# Mutating a minibinder against an SCP-2 family protein

Target, an SCP-2 sterol transfer family protein from Actinocorallia: MAKHAFLSAAWLDAVDALRPEWPEPPAELAGLLINLIVKGGPDGDVQVHTNSGVVARGLDASATTTVTVPFEVAERLYVKNDPSLVMTAIMSGDLTIEGDSAQVMALIGVQGEPTAEQLAFQRKIQDLTA

Starting binder, 76 residues: SNGFIMTIYEALATIVILALLAEPVKKKGLEPTEKEIRDFLEKVFEKLKKIKNPEESPELVQELIDEFVEELKKKQ

Modelled complex:
Amino acid sequence: MAKHAFLSAAWLDAVDALRPEWPEPPAELAGLLINLIVKGGPDGDVQVHTNSGVVARGLDASATTTVTVPFEVAERLYVKNDPSLVMTAIMSGDLTIEGDSAQVMALIGVQGEPTAEQLAFQRKIQDLTA
Amino acid sequence: SNGFIMTIYEALATIVILALLAEPVKKKGLEPTEKEIRDFLEKVFEKLKKIKNPEESPELVQELIDEFVEELKKKQ
Repeated sequence: MAKHAFLSAAWLDAVDALRPEWPEPPAELAGLLINLIVKGGPDGDVQVHTNSGVVARGLDASATTTVTVPFEVAERLYVKNDPSLVMTAIMSGDLTIEGDSAQVMALIGVQGEPTAEQLAFQRKIQDLTA
Repeated sequence: SNGFIMTIYEALATIVILALLAEPVKKKGLEPTEKEIRDFLEKVFEKLKKIKNPEESPELVQELIDEFVEELKKKQ
């Protein structure tokens, strides 16, 4: 399987190809609509949104909340499982929540162990990531 | 090893909690260590697992942030 840099255009295309395989999202996220901007990736900033736990490319104009995160933080947490530079990211100013912060609290409430399907999907994402 | 695999939802939750922590840490000029932040996150998620009513999660997280900030102030 070809590997792509995290959040590159090719990576996003490869992840989109996996959309039919996306496992059922946590029920706690039903109706949750949040925009996410990842700043400073290999092909520039990345704009996505999550709707009821399903992530898709682009911003959704109906969302009232935007979370912004530096690429380095997203990569270290999600790809490398390495929080070691979180302090630097906190100091950067690009780790913010704008708009209705109450919307993001649903994400904090998702606490169950991942399902086997969610872990298998996560491994597929890891396998296509350089 | 890969004994720990973070799902997208766990990553998003962590990002949100860190974003909420970032404001008071920057405003007050605090400098938590990596270990202190990791221990804080573990405490937050452990307490959130025990909560029965998810609508109480925002208040709990804010209380834990306030407590952590006060502990940092005493050490700095």

The binder's first helix lies against a largely hydrophobic site that includes target L77, Y78, I90, I97 and I108. Its opening loop and two other helices add contacts. All structures and binding outcomes here are computed, not measured.

## Round 1

Q: Should I expect L20Y with L30W to leave predicted binding intact, or change it?

A: Change it, for the worse. In helix 1, Y20 keeps leucine's contacts with target I97 and M105 and adds S101 and V104. Loop position 30 only grazes the target either way. Extra contact brings no benefit, and the starting design stays.

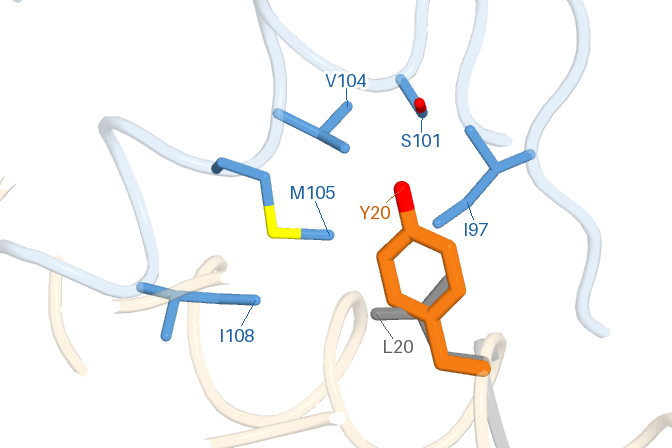
L20Y, with the old side chain gray, the new one orange, and target I97, S101, V104 and M105 blue. Throughout, dashed lines are the polar contacts of just the one model drawn; the text goes by what most predictions agree on, which may be fewer bonds.

## Round 2

Q: Tag the L18K, E34L variant's predicted binding: better, worse or tie?

A: Worse, by far. Originally, L18 in helix 1 meets target V86, and E34 in helix 2 meets target S84. The variant cannot be placed reliably. A charge facing nonpolar valine may be responsible, but neither mutation is isolated.

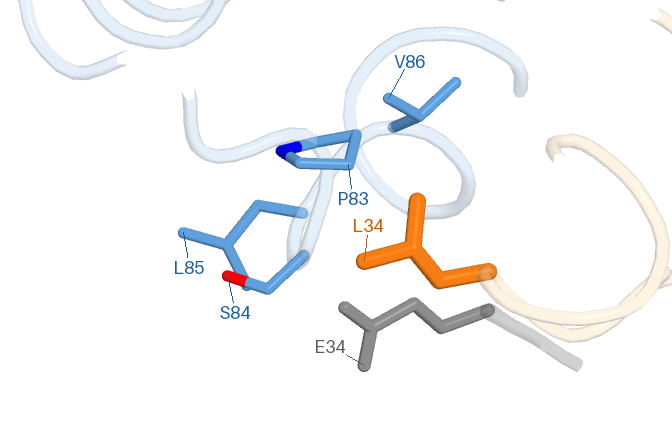
E34L, overlaid on the earlier pose, near target S84, L85 and V86.

## Round 3

Q: Is the E31R, F45I variant predicted to bind worse than the best design so far?

A: No, it is equivalent, and is not kept. Loop residue 31 loosens its contact with target M87, while position 45 in helix 2 still only brushes target Q111. Neither original side chain seems essential.

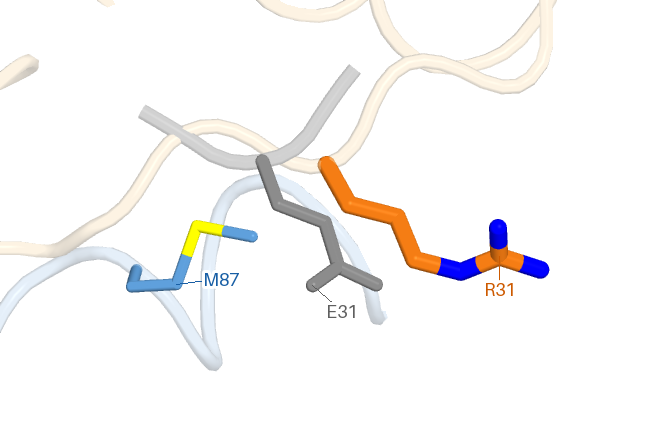
E31R beside target M87.

## Round 4

Q: Does the F4G, I37T variant retain, exceed or fall short of the starting design's predicted binding?

A: It exceeds it, and both mutations carry forward. Loop position 4 loses its backbone hydrogen bond to target N81, and position 37 in helix 2 moves from target M87 to V86. Binder I8 gains target V54 and F121. Smaller residues may let helix 1 settle better, though the credit cannot be divided.

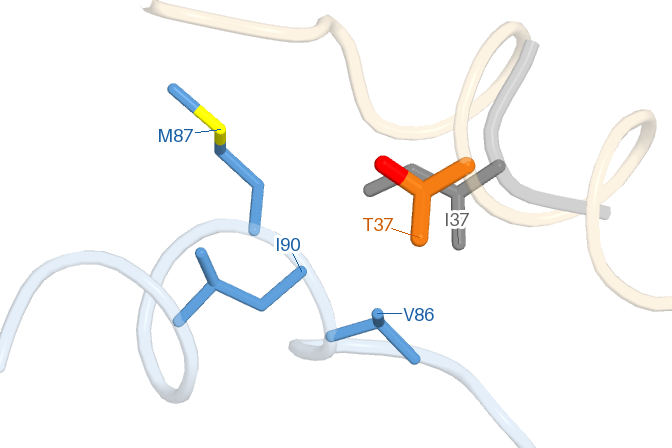
I37T near target V86, M87 and I90.

## Round 5

Q: Is predicted binding preserved, improved or reduced following T7Y and T14I?

A: Preserved, and the pair is not kept. Loop residue 7 holds target P114 and adds Q118, while position 14 in helix 1 stays against target L77. Losses at binder I8 may offset the gains.

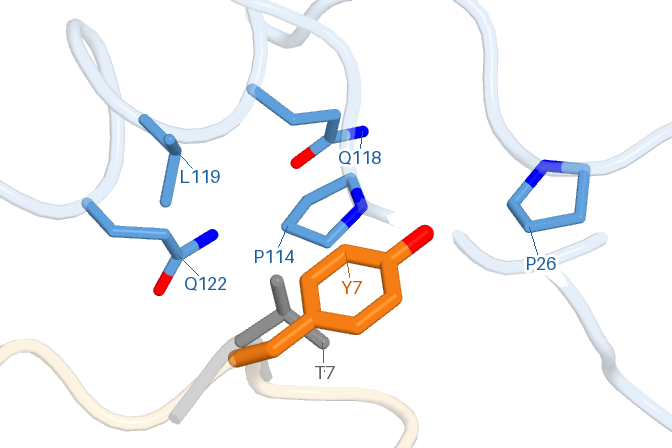
T7Y near target P114, Q118 and L119.

## Round 6

Q: Should I expect P58F to leave predicted binding intact, or change it?

A: Change it, for the better, so F58 is kept. In helix 3, proline touches only target M105, whereas phenylalanine spans V104, M105 and I108. The larger nonpolar side chain probably covers this hydrophobic patch more fully.

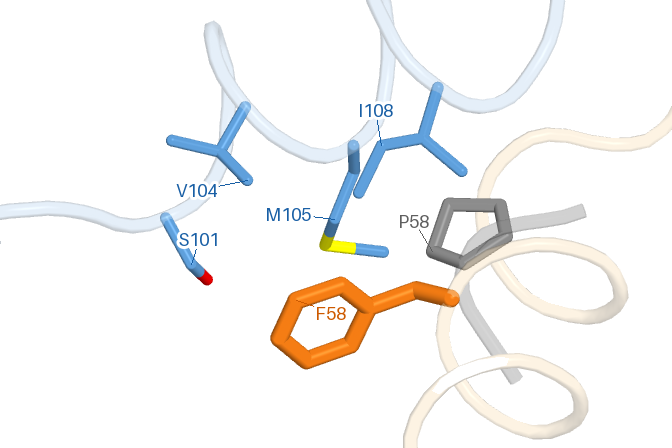
P58F near target V104, M105 and I108.

## Round 7

Q: Tag the L18W, L20T variant's predicted binding: better, worse or tie?

A: Worse. W18 keeps target V86 but trades I90 for M87, T20 loses target I97, and the binder shifts. Added bulk at 18, lost hydrophobic surface at 20, or both could unsettle helix 1.

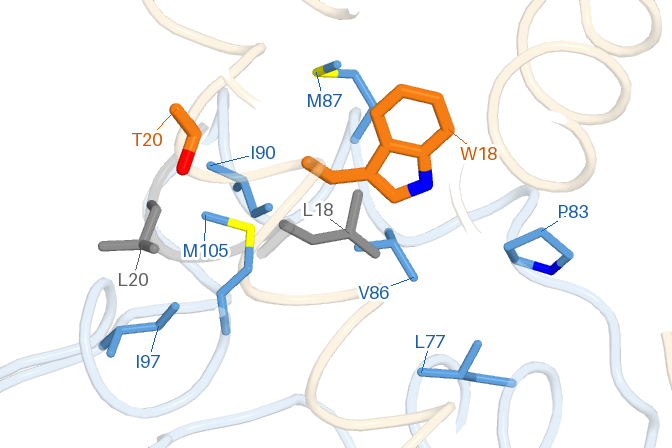
L18W and L20T near target V86, M87, I90 and I97.

## Round 8

Q: Is the N2G, T7Q variant predicted to bind worse than the best design so far?

A: Yes, it is worse. G2 gives up target L119, and Q7 exchanges packing against target P114 and Q118 for a hydrogen bond to Q126. That bond may not repay the loop's lost packing.

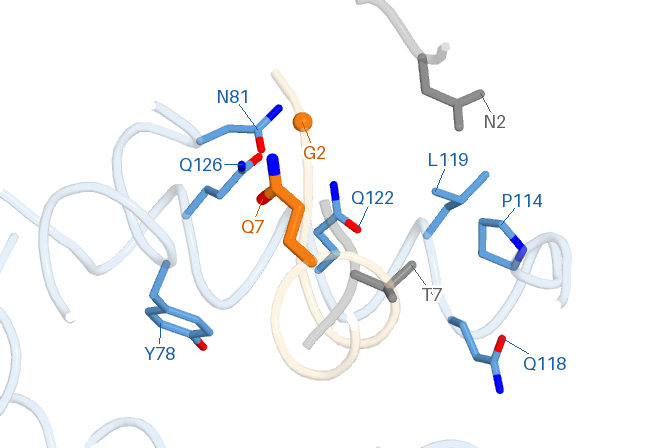
T7Q and N2G near target P114, Q118, L119 and Q126.

## Round 9

Q: Does the I17E, F45M variant retain, exceed or fall short of the predicted binding of the best design so far?

A: It falls far short. Position 17 in helix 1 still meets target I108, now with a charged side chain, and M45 loses target Q111. Since position 45 accepts isoleucine in round 3, the carboxylate against a nonpolar surface is the likelier cause.

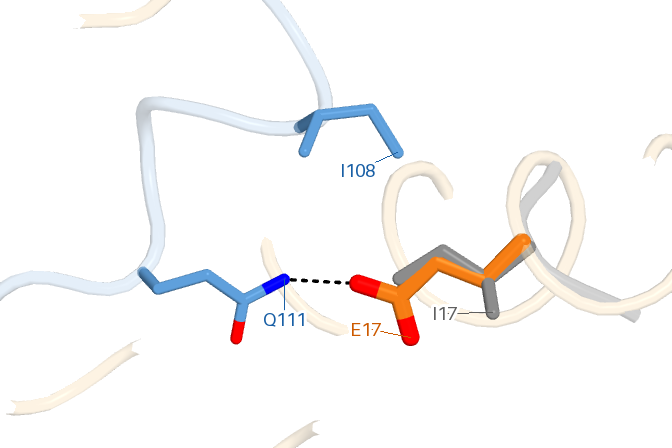
I17E near target I108 and Q111.

## Round 10

Q: Is predicted binding preserved, improved or reduced following I5Q and F58K?

A: Reduced. Loop residue 5 keeps target Q122 but swaps L119 for R123. K58 merely skims target S101 and M105, leaving the patch phenylalanine covers. Both mutations remove hydrophobic packing, so either could contribute.

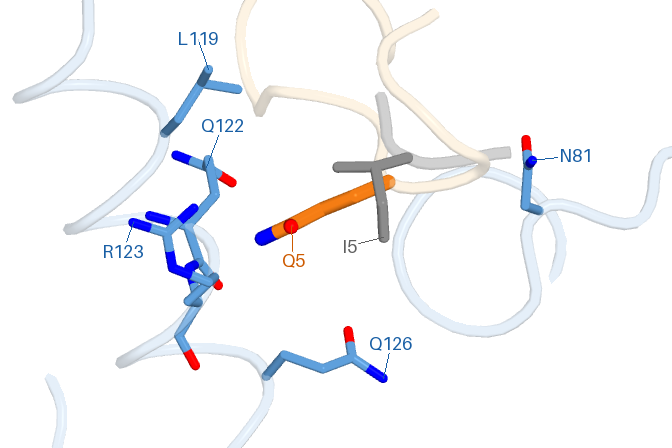
I5Q near target L119, Q122 and R123.

## Round 11

Q: Should I expect E34P to leave predicted binding intact, or change it?

A: Change it, for the worse. E34 rests against target S84 and L85 and hydrogen-bonds to the backbone of L85, V86 and M87, plausibly capping the start of that helix. Proline has no carboxylate to do this and touches only target M87.

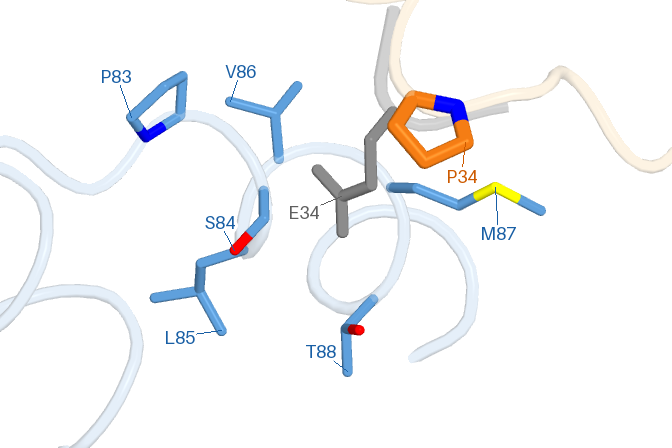
E34P near target S84, L85, V86 and M87.

## Round 12

Q: Tag the A11W variant's predicted binding: better, worse or tie?

A: Tie, so alanine stays. In helix 1, W11 keeps target L77 and Y78, adds F6, L36 and A74, and hydrogen-bonds to the A74 backbone. There appears to be room for the ring, but losses at binder M6, T7 and I8 may cancel the benefit.

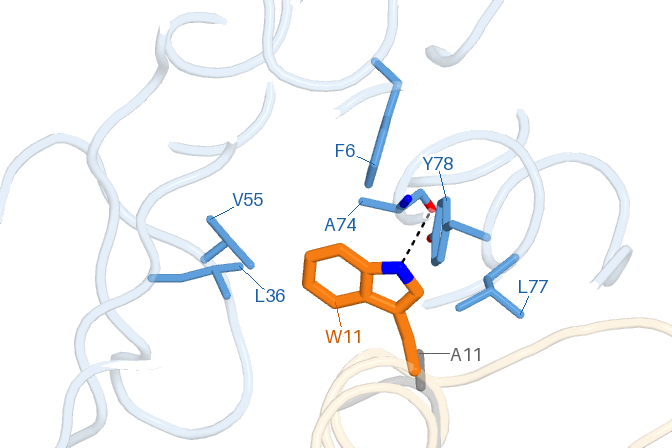
A11W among target F6, L36, A74, L77 and Y78.

## Round 13

Q: Is the A11W, F58M variant predicted to bind worse than the best design so far?

A: No, it is equivalent, and is not kept. W11 repeats its round 12 contacts, while M58 retains only target M105. Since A11W alone ties, nonpolar methionine seems an adequate substitute at 58, at least alongside W11.

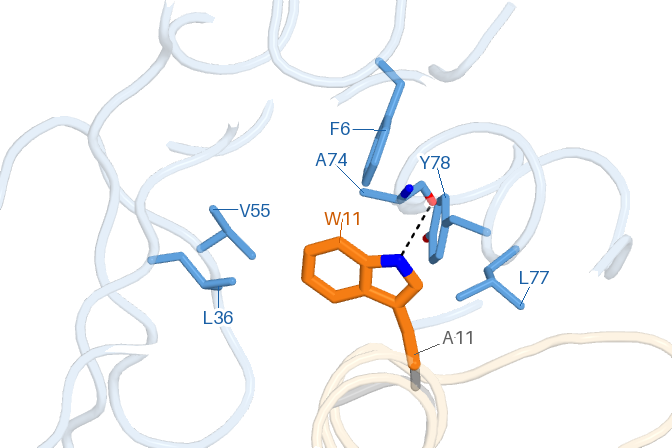
A11W near target F6, V55, A74 and Y78.

## Round 14

Q: Does the L48F variant retain, exceed or fall short of the predicted binding of the best design so far?

A: It falls short. In helix 2, leucine touches target I108 and Q111, whereas phenylalanine keeps only I108. Binder A13 also loses target Q111. Both side chains are hydrophobic, so shape probably makes the difference.

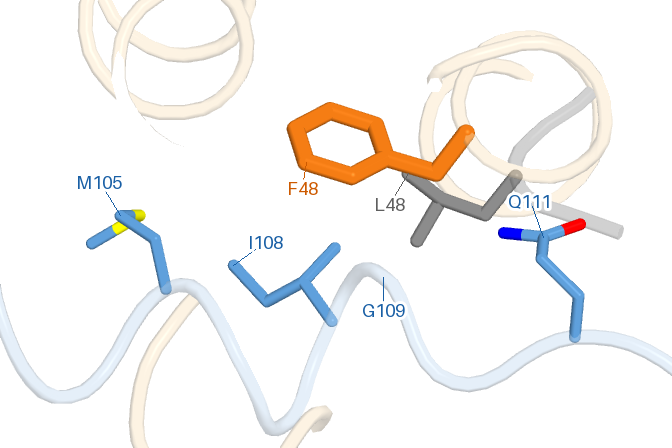
L48F near target I108, G109 and Q111.

## Round 15

Q: Is predicted binding preserved, improved or reduced following T7S?

A: Reduced. Serine keeps target P114 but loses Q118. Other variants lose that contact without penalty, so threonine's extra methyl may matter more for supporting the loop.

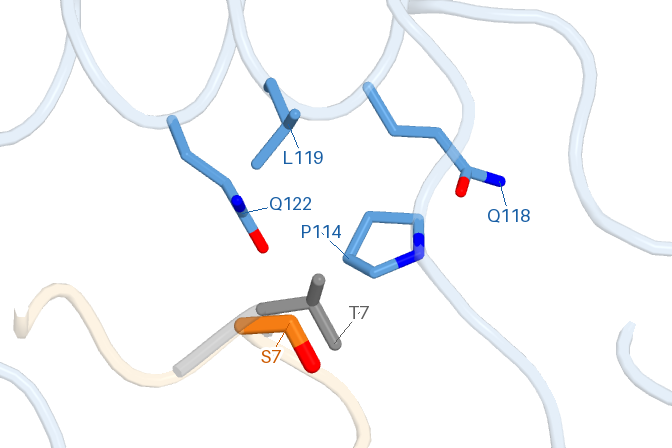
T7S near target P114 and Q118.

## Round 16

Q: Should I expect A19V with K26M to leave predicted binding intact, or change it?

A: Change it, for the better, and both helix 1 mutations carry forward. V19 keeps target I97 and trades L95 and T96 for I90. Position 26 moves from target G93 to M91. Both now offer more hydrophobic side chains to nonpolar partners, which may explain the joint gain.

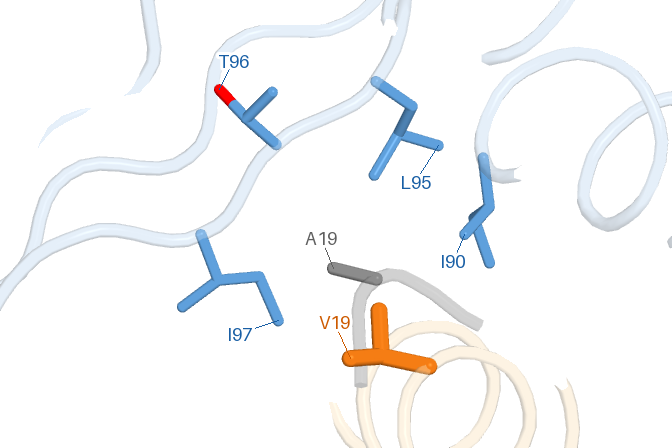
A19V near target I90, L95, T96 and I97.

## Round 17

Q: Tag the F45K, F68T variant's predicted binding: better, worse or tie?

A: Tie, and neither is kept. K45 only brushes target Q111, where phenylalanine rests, and position 68 in helix 3 has no lasting contact either way. Both rings appear dispensable.

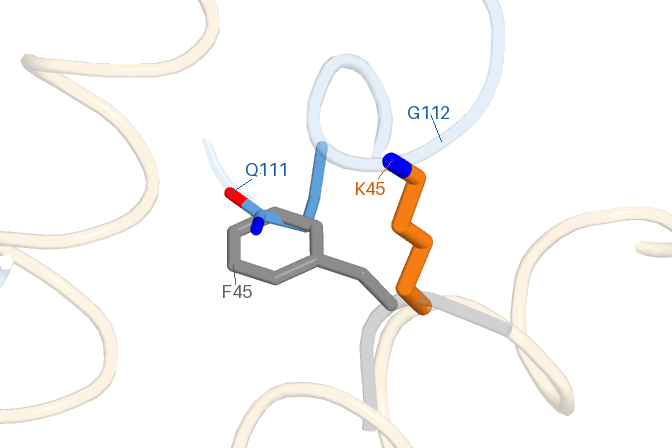
F45K near target Q111 and G112.

## The resulting design

The overall best carries F4G, A19V, K26M, I37T and P58F. Its interface is confidently modelled, and its predicted binding is far better than the starting design's.

Final binder: SNGGIMTIYEALATIVILVLLAEPVMKKGLEPTEKETRDFLEKVFEKLKKIKNPEESFELVQELIDEFVEELKKKQ

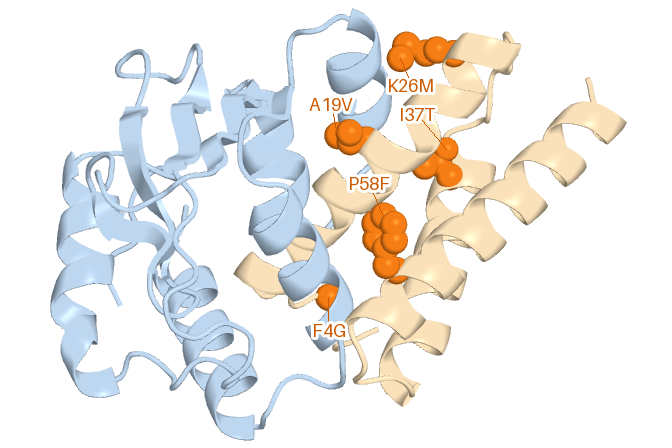
The final complex, with the target pale blue, the binder pale orange and side chains that differ from the start as orange spheres.

## What this target wants

The predictions favor a hydrophobic first helix: binder I15 against target L77 and I97, binder I17 against target I108, and binder L18 against target V86. Binder V19 and M26, tested together, reach target I90 and M91. The smaller G4 and T37 are likewise favored as a pair.

Elsewhere on the binder, they favor a sizeable nonpolar residue at 58 facing target M105, leucine over phenylalanine at 48, and threonine over serine at 7. Glutamate is preferred at 34, although its hydrogen bonds do not appear in the final model. Positions 11, 31, 45 and 68 seem tolerant.

They argue against charges at binder 17, 18 and 58, resizing L18 or L20, and stripping packing from the opening loop, though these warnings come mostly from paired mutations. Added bulk and extra contacts do not by themselves improve predicted binding.